# Editing an antibody Fv against LEPBI_I0950

The target was the putative regulatory protein LEPBI_I0950 from Leptospiraceae.

Target sequence: MSSFPVLNVGFSNVVFVSKILTILLADSAGAKRLRTEAKSENRLIDATCGRKTRSVLVLESGHILLSAIRPESLSKRLETGDNHIGEGEEESED

Starting Fv, with heavy (H:) and light (L:) chains each numbered sequentially: VH: EVQLLESGGGLVRPGGSLRLSCAASEFTFDDYIMVWVRQAPGKGLEWVSAISDEDDFTYYADSVKSRFTISRDNSKNTLYLQMNSLRAEDTAVYYCARRSDSEDSMGSLWGRGTLVTVSS VL: QSVLTQPPSVSAAPGQKVAVSCSGSSSNIGRNYVSWYQQLPGTAPKLLIYDNNKRPSGIPDRFSGSKSGTSATLGITGLQTGDEADYYCGTIDSSNSNNVFGGGTRLTVL

Predicted starting complex, target first:
């Protein structure tokens, strides 16, 4: 059995890739509904450190994780295995 | 007009309470993180509190934790600050601000402020 | 006491230039975008610079911003008497999710 890789979701927070069901744009109506429902059921995880939510990750457990990293950057991290792609989305890049 | 308008300030005794409101107009309020920033007379800007766009997480300066509660009603385009157990050092002009949609810049749009005076 | 350190005041003659410094740490300026605010006497603050070095519409190009390491700088050239104001830097601190400001710098145009 291969080990479960991790995805960096911002600010050194990681999630096990095998536990991710989907990654949504935070602005989508579906993502907004999921955030509202998960809040009411105490199933939200804040990985944004107070920055704007850009991705909503649906986890296998039913928890909803909020990330400040854009879905396209998270997707590239998954595709390449490079957890540093899009580094700086939760912080400025000079 | 895109604007923010604070109300609810006034004179209150130490230990008292006030509720500030901030009415937003002419922009999509629920797309933005909103903040409260205060400025004591003759002093600099001090961040007080922030709330996520979907009302799921709140953040507070250490000086106001447990005493102040930020909230929002996205259906009414209104931001609130409930201030309890007020102290003389809470005397300030309180600004409502919209965080920049340009990657979390603080305060892209500011209200004109409302004065809170805490005095015996 | 402000989290970000700014000089209390700077001054220069009309037409000259000034720089306003803002010093922080790796968890705030080092990791996050810096914004600058102008506060004219008796008014609310106004966004002057965002994303370290970008200007909102209506802000003239004689205002500039830069960031290096854990420090940021606001540059103002061609000083005008209307530039007399307080200037604040601001950012987010990633260690505690706080929004943080500098203590402010009073610009005097002599």

Every structure and binding effect described here was predicted by computation, not measured.

## Design 1: H:S52L/H:E103I

In the starting Fv, the first template, H:S52 in CDR-H2 had no consistent target contact, while H:E103 in CDR-H3 formed salt bridges with target R54 and R70. Predicted affinity decreased sharply. The complex could not be modelled reliably. Removing an acid from between two arginines was a plausible cost, but the bulkier H:L52 may also have contributed.

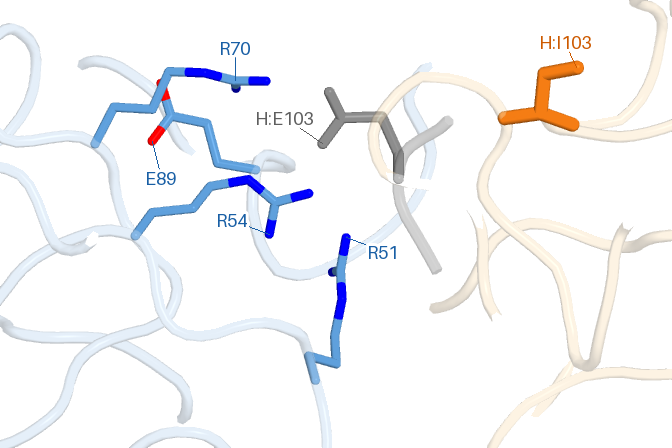
H:E103I laid onto the template's pose near target R51, R54, R70 and E89, with the old side chain gray, the new one orange and target residues blue. These views use one predicted model apiece and draw its polar contacts as dashes; the description keeps to bonds found in a majority of the models.

## Design 2: H:D56E/H:D104L

H:D56 in CDR-H2 paired with target R35 and lay against target L44, and H:D104 in CDR-H3 paired with target R51. The design ranked lower and gave no dependable structure. Leucine cannot form a salt bridge, and glutamate carries its charge farther out, so either edit could have disturbed an arginine pairing.

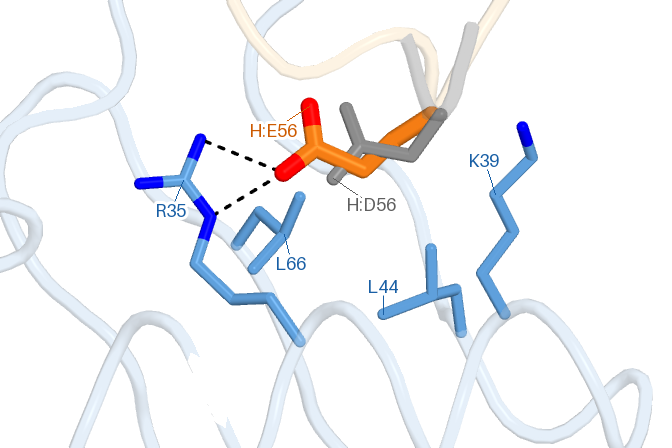
H:D56E with target R35, K39, L44 and L66.

## Design 3: L:S97Y

L:S97 in CDR-L3 rested against target C49 and hydrogen-bonded to its backbone. The tyrosine variant was predicted to bind worse. Its placement was uncertain, but a rigid aromatic ring may have fitted poorly so close to the target loop.

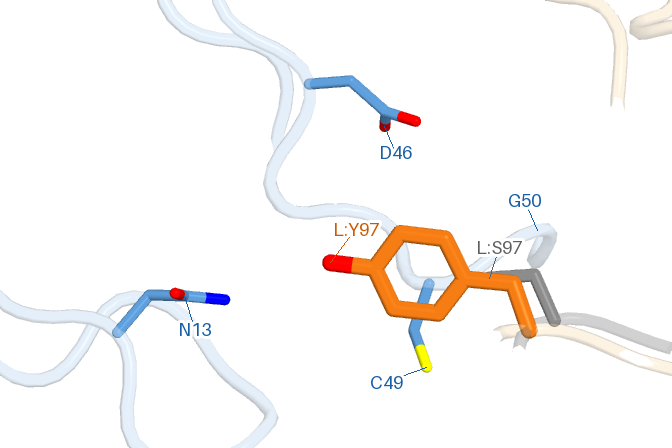
L:S97Y with target N13, D46, C49 and G50.

## Design 4: H:F57L/L:S97R

H:F57 in CDR-H2 covered the target's strand residues L44, D46 and L66, while L:S97 bonded to the backbone of target C49. Predicted affinity was essentially unchanged, and the template stayed.

H:L57 still met target D46 and L66, and L:R97 touched target C49 without the hydrogen bond. H:Y59 gained a hydrogen bond to target T48, but H:E103 lost its bridge to target R54. Gains and losses may have cancelled.

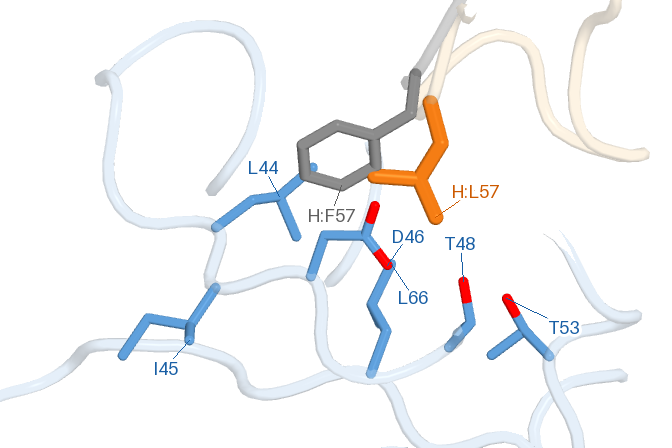
H:F57L with target L44, I45, D46, T48, T53 and L66.

## Design 5: H:F57L/L:N52T

H:F57, over target L44, D46 and L66, was edited together with L:N52, a CDR-L2 residue with no lasting target contact. This design ranked higher and became the template.

H:L57 contacted target D46 and L66, and H:Y59 again bonded to target T48, perhaps because leucine left it room. H:D53 lost its salt bridge to target R35. L:T52 stayed off the target, so the contacts did not settle which edit helped.

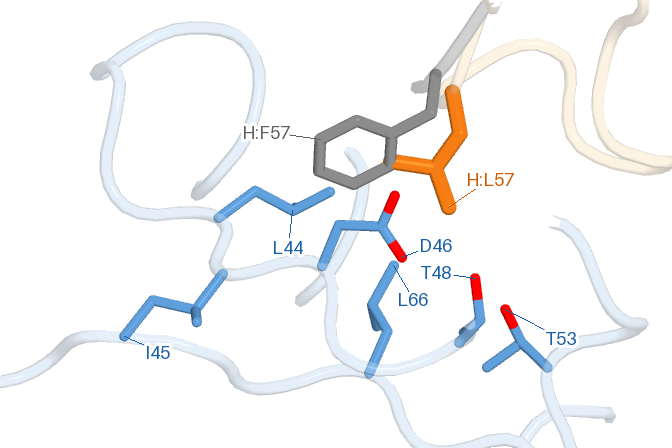
H:F57L among target L44, I45, D46, T48, T53 and L66.

## Design 6: H:E54Q/L:Y33L

H:E54 in CDR-H2 lay along the target's helical K32 and R35, forming a salt bridge with the lysine. L:Y33 in CDR-L1 touched target E90. The design ranked about level with the template and was not kept.

H:Q54 retained the packing without the charge, L:L33 met target S92, and H:D53 regained its bridge to target R35. That bridge may have offset the one removed.

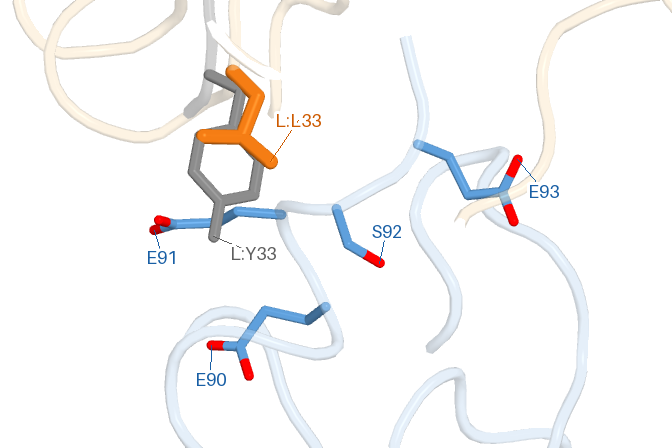
L:Y33L with target E90, E91, S92 and E93.

## Design 7: L:D93F

L:D93 in CDR-L3 had no regular partner on the target. Predicted affinity hardly moved, leaving the template in place. L:F93 only grazed target R51, so the ring probably buried little surface. Salt bridges appeared from H:D101 to target K52 and from H:D104 to target R51, without evident benefit.

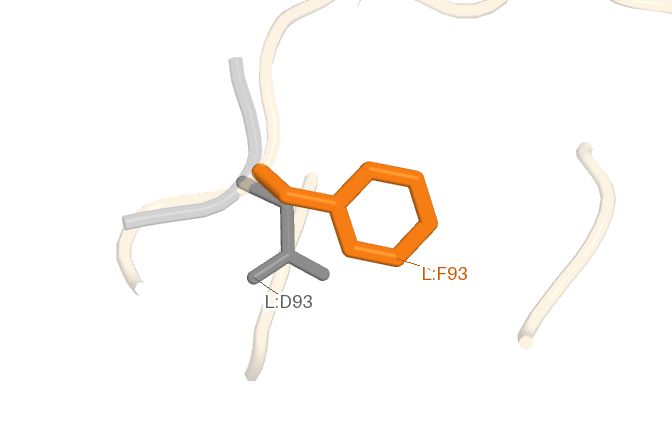
L:D93F, with no target residue near enough to draw.

## Design 8: H:I33H/H:L57I

H:I33 in CDR-H1 leaned on target R51 and K52, and H:L57 on target D46 and L66. The pair was predicted to bind far worse, and no trustworthy pose emerged. Polar histidine may have suited the aliphatic stems of the basic residues poorly, or isoleucine's branch near the backbone may have spoiled the fit. The effects could not be separated.

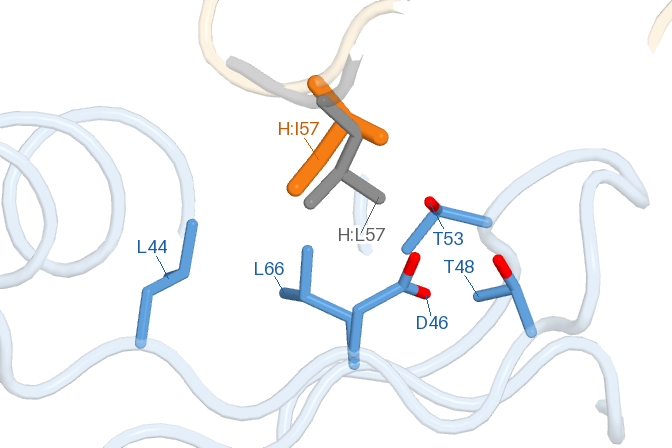
H:L57I with target L44, D46, T48, T53 and L66.

## Design 9: H:D101W

H:D101 in CDR-H3 made only glancing contact with target R54. With tryptophan there, predicted affinity decreased.

H:W101 lay against target K52 and made a backbone hydrogen bond to target R54, while H:D104 bridged to target R51. These gains were possibly outweighed by the loss of negative charge beside a basic loop, or by a new close approach of H:D53 to the like-charged target D27.

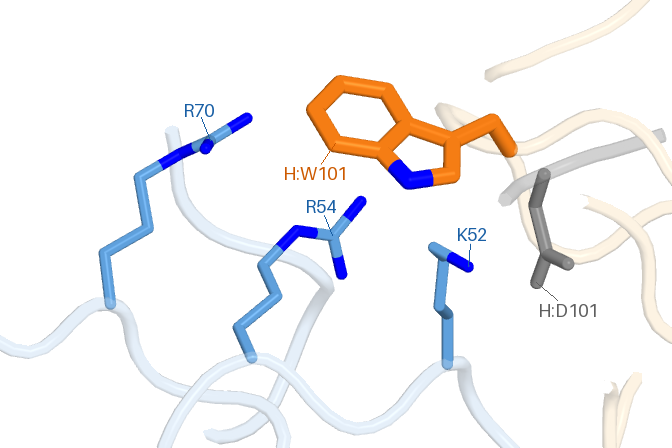
H:D101W, with the old binder laid onto the new pose, near target K52, R54 and R70.

## Design 10: H:D53E

H:D53 in CDR-H2 scarcely reached target R35 and K52. Predicted affinity increased, and the edit was carried forward.

H:E53 formed a salt bridge with target R35, packed against target K52 and hydrogen-bonded to the backbone of target T53. The extra methylene apparently let the same charge reach both helix and loop, outweighing the loss of H:E54's contacts with target K32.

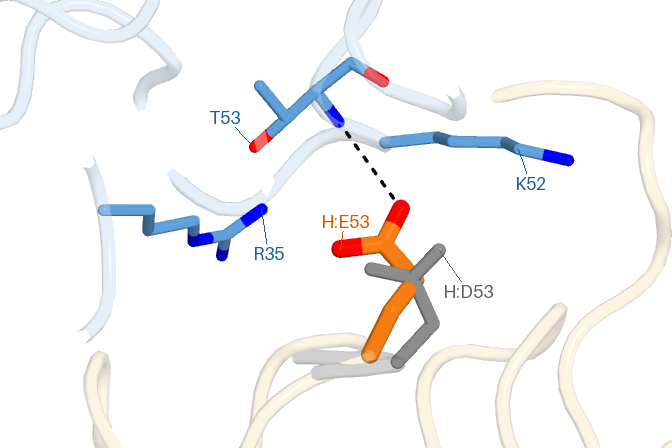
H:D53E with target R35, K52 and T53.

## Design 11: H:S102E

H:S102 in CDR-H3 made no persistent target contact. The variant was predicted to bind about as well as the template, which was retained.

H:E102 bridged to target R54 and R70, while H:R99 came close to the like-charged target R51. The new bridges involved the same arginines that H:E103 had engaged at the start, so another acid may have been redundant.

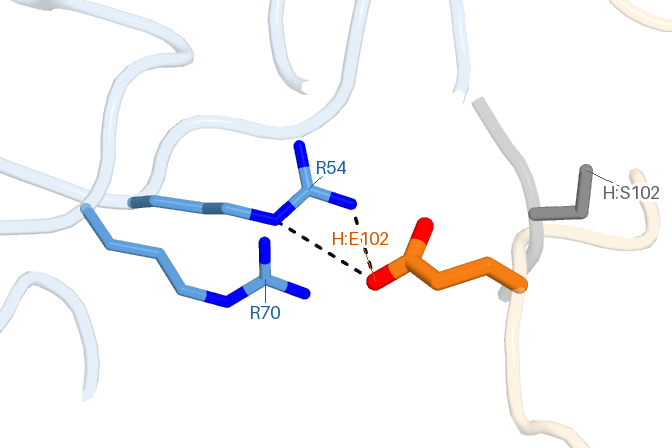
H:S102E with target R54 and R70.

## Design 12: H:L57T/L:R31S

H:L57 sat against target D46 and L66, and L:R31 in CDR-L1 formed a salt bridge with target E90. The design ranked far lower.

H:T57 no longer reached target L66, and L:S31 merely brushed target E87. H:E53 gained a bridge to target K52 but lost its packing there and its bond to target T53. Reduced hydrophobic contact and the missing light-chain salt bridge were both plausible causes.

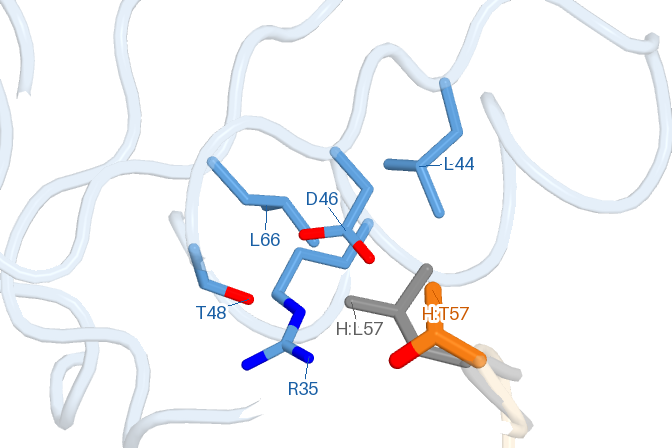
H:L57T with target R35, L44, D46, T48 and L66.

## Design 13: H:S52G/L:I92V

In this template, H:S52 hydrogen-bonded to target R35, and L:I92 in CDR-L3 skimmed target C49, G50 and R51. A large decrease in predicted affinity followed.

H:G52 lost contact, L:V92 rested on target R51, and the pose shifted. H:E53 lost its bridge to target R35, and H:E54 its packing there. Flexible glycine may have loosened CDR-H2, although the valine could also have moved the binder.

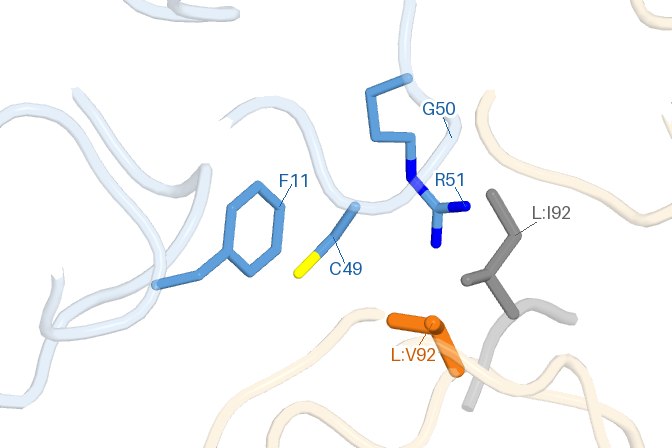
L:I92V with target F11, C49, G50 and R51.

## Design 14: H:S108Y/L:N99D

Neither H:S108 in CDR-H3 nor L:N99 in CDR-L3 consistently touched the target. The design was predicted to bind better and became the template.

Neither new residue engaged the target. L:S94 replaced L:N32 as a hydrogen-bond partner of target R51, and H:R99 drew near that same arginine. These contacts did not explain the gain, which may have come indirectly from loop shape or overall charge.

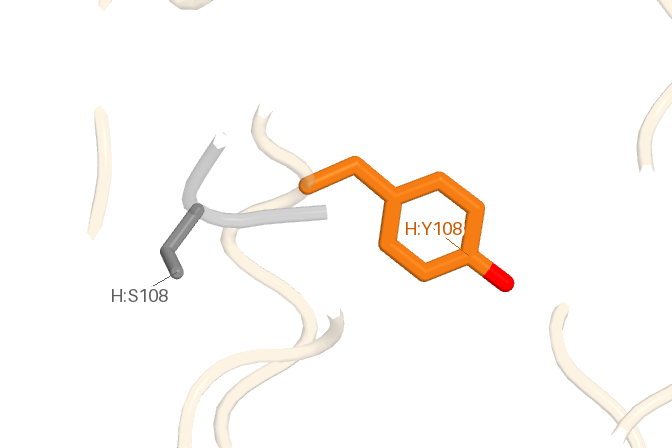
H:S108Y, with no target residue near enough to draw.

## Design 15: H:E54L/L:S97K

H:E54 lay against target R35, and L:S97 against target C49. The combination ranked lower.

H:L54 touched target K32 and R35, and L:K97 kept the contact with target C49, but H:E53 lost its bond to the backbone of target T53. Both edits also made the binder more positive, which may have been unfavorable against this basic surface.

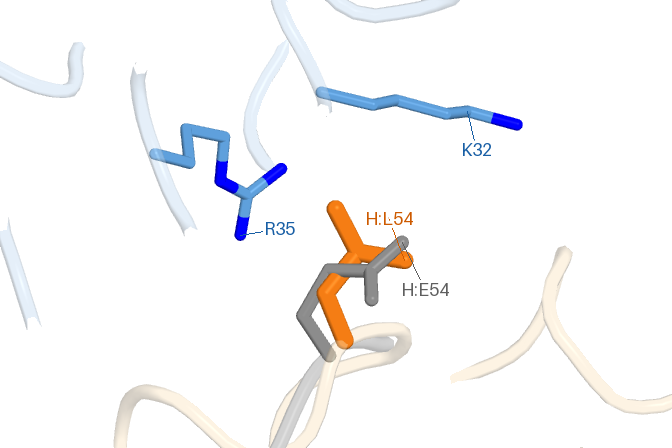
H:E54L with target K32 and R35.

## The final design and what the target wants

Design 14 was the best overall. It carried H:D53E/H:F57L/H:S108Y/L:N52T/L:N99D, ranked far higher than the starting Fv and had a confidently predicted interface.

Final sequence: VH: EVQLLESGGGLVRPGGSLRLSCAASEFTFDDYIMVWVRQAPGKGLEWVSAISEEDDLTYYADSVKSRFTISRDNSKNTLYLQMNSLRAEDTAVYYCARRSDSEDSMGYLWGRGTLVTVSS VL: QSVLTQPPSVSAAPGQKVAVSCSGSSSNIGRNYVSWYQQLPGTAPKLLIYDTNKRPSGIPDRFSGSKSGTSATLGITGLQTGDEADYYCGTIDSSNSNDVFGGGTRLTVL

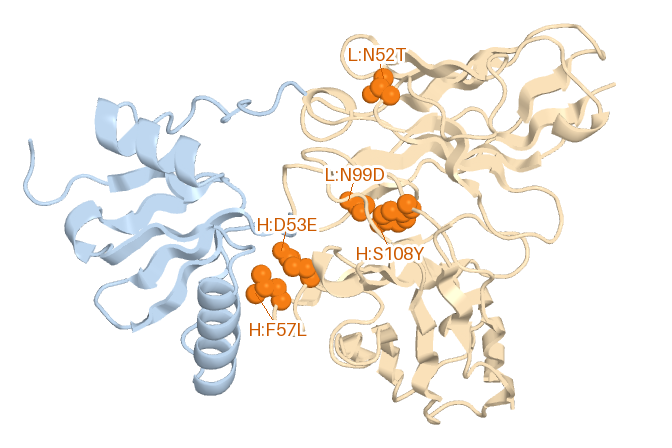
The whole final complex, with the target pale blue, the binder pale orange and side chains that differ from the start as orange spheres.

The predictions favored well-placed acids facing the target's basic residues: H:E53 and H:D56 at target R35, H:D30 at target K32, and H:E103 at target R54 and R70. Reach appeared to matter, since H:D53E was the only edit shown to help on its own, whereas an extra acid at H:102 brought no clear gain.

The favored interface also used medium-sized aliphatic side chains, with H:I33 and L:I92 against target R51 and H:L57 against target D46 and L66. H:Y59 supplied hydrogen bonds to target D46 and T48, and small, polar serines remained at H:52 and L:97.

The predictions argued against tyrosine at L:97 and tryptophan at H:101. Less certainly, because the edits came in pairs, they also disfavored replacing H:S52, putting β-branched residues at H:57 and trading interface acids for hydrophobic side chains.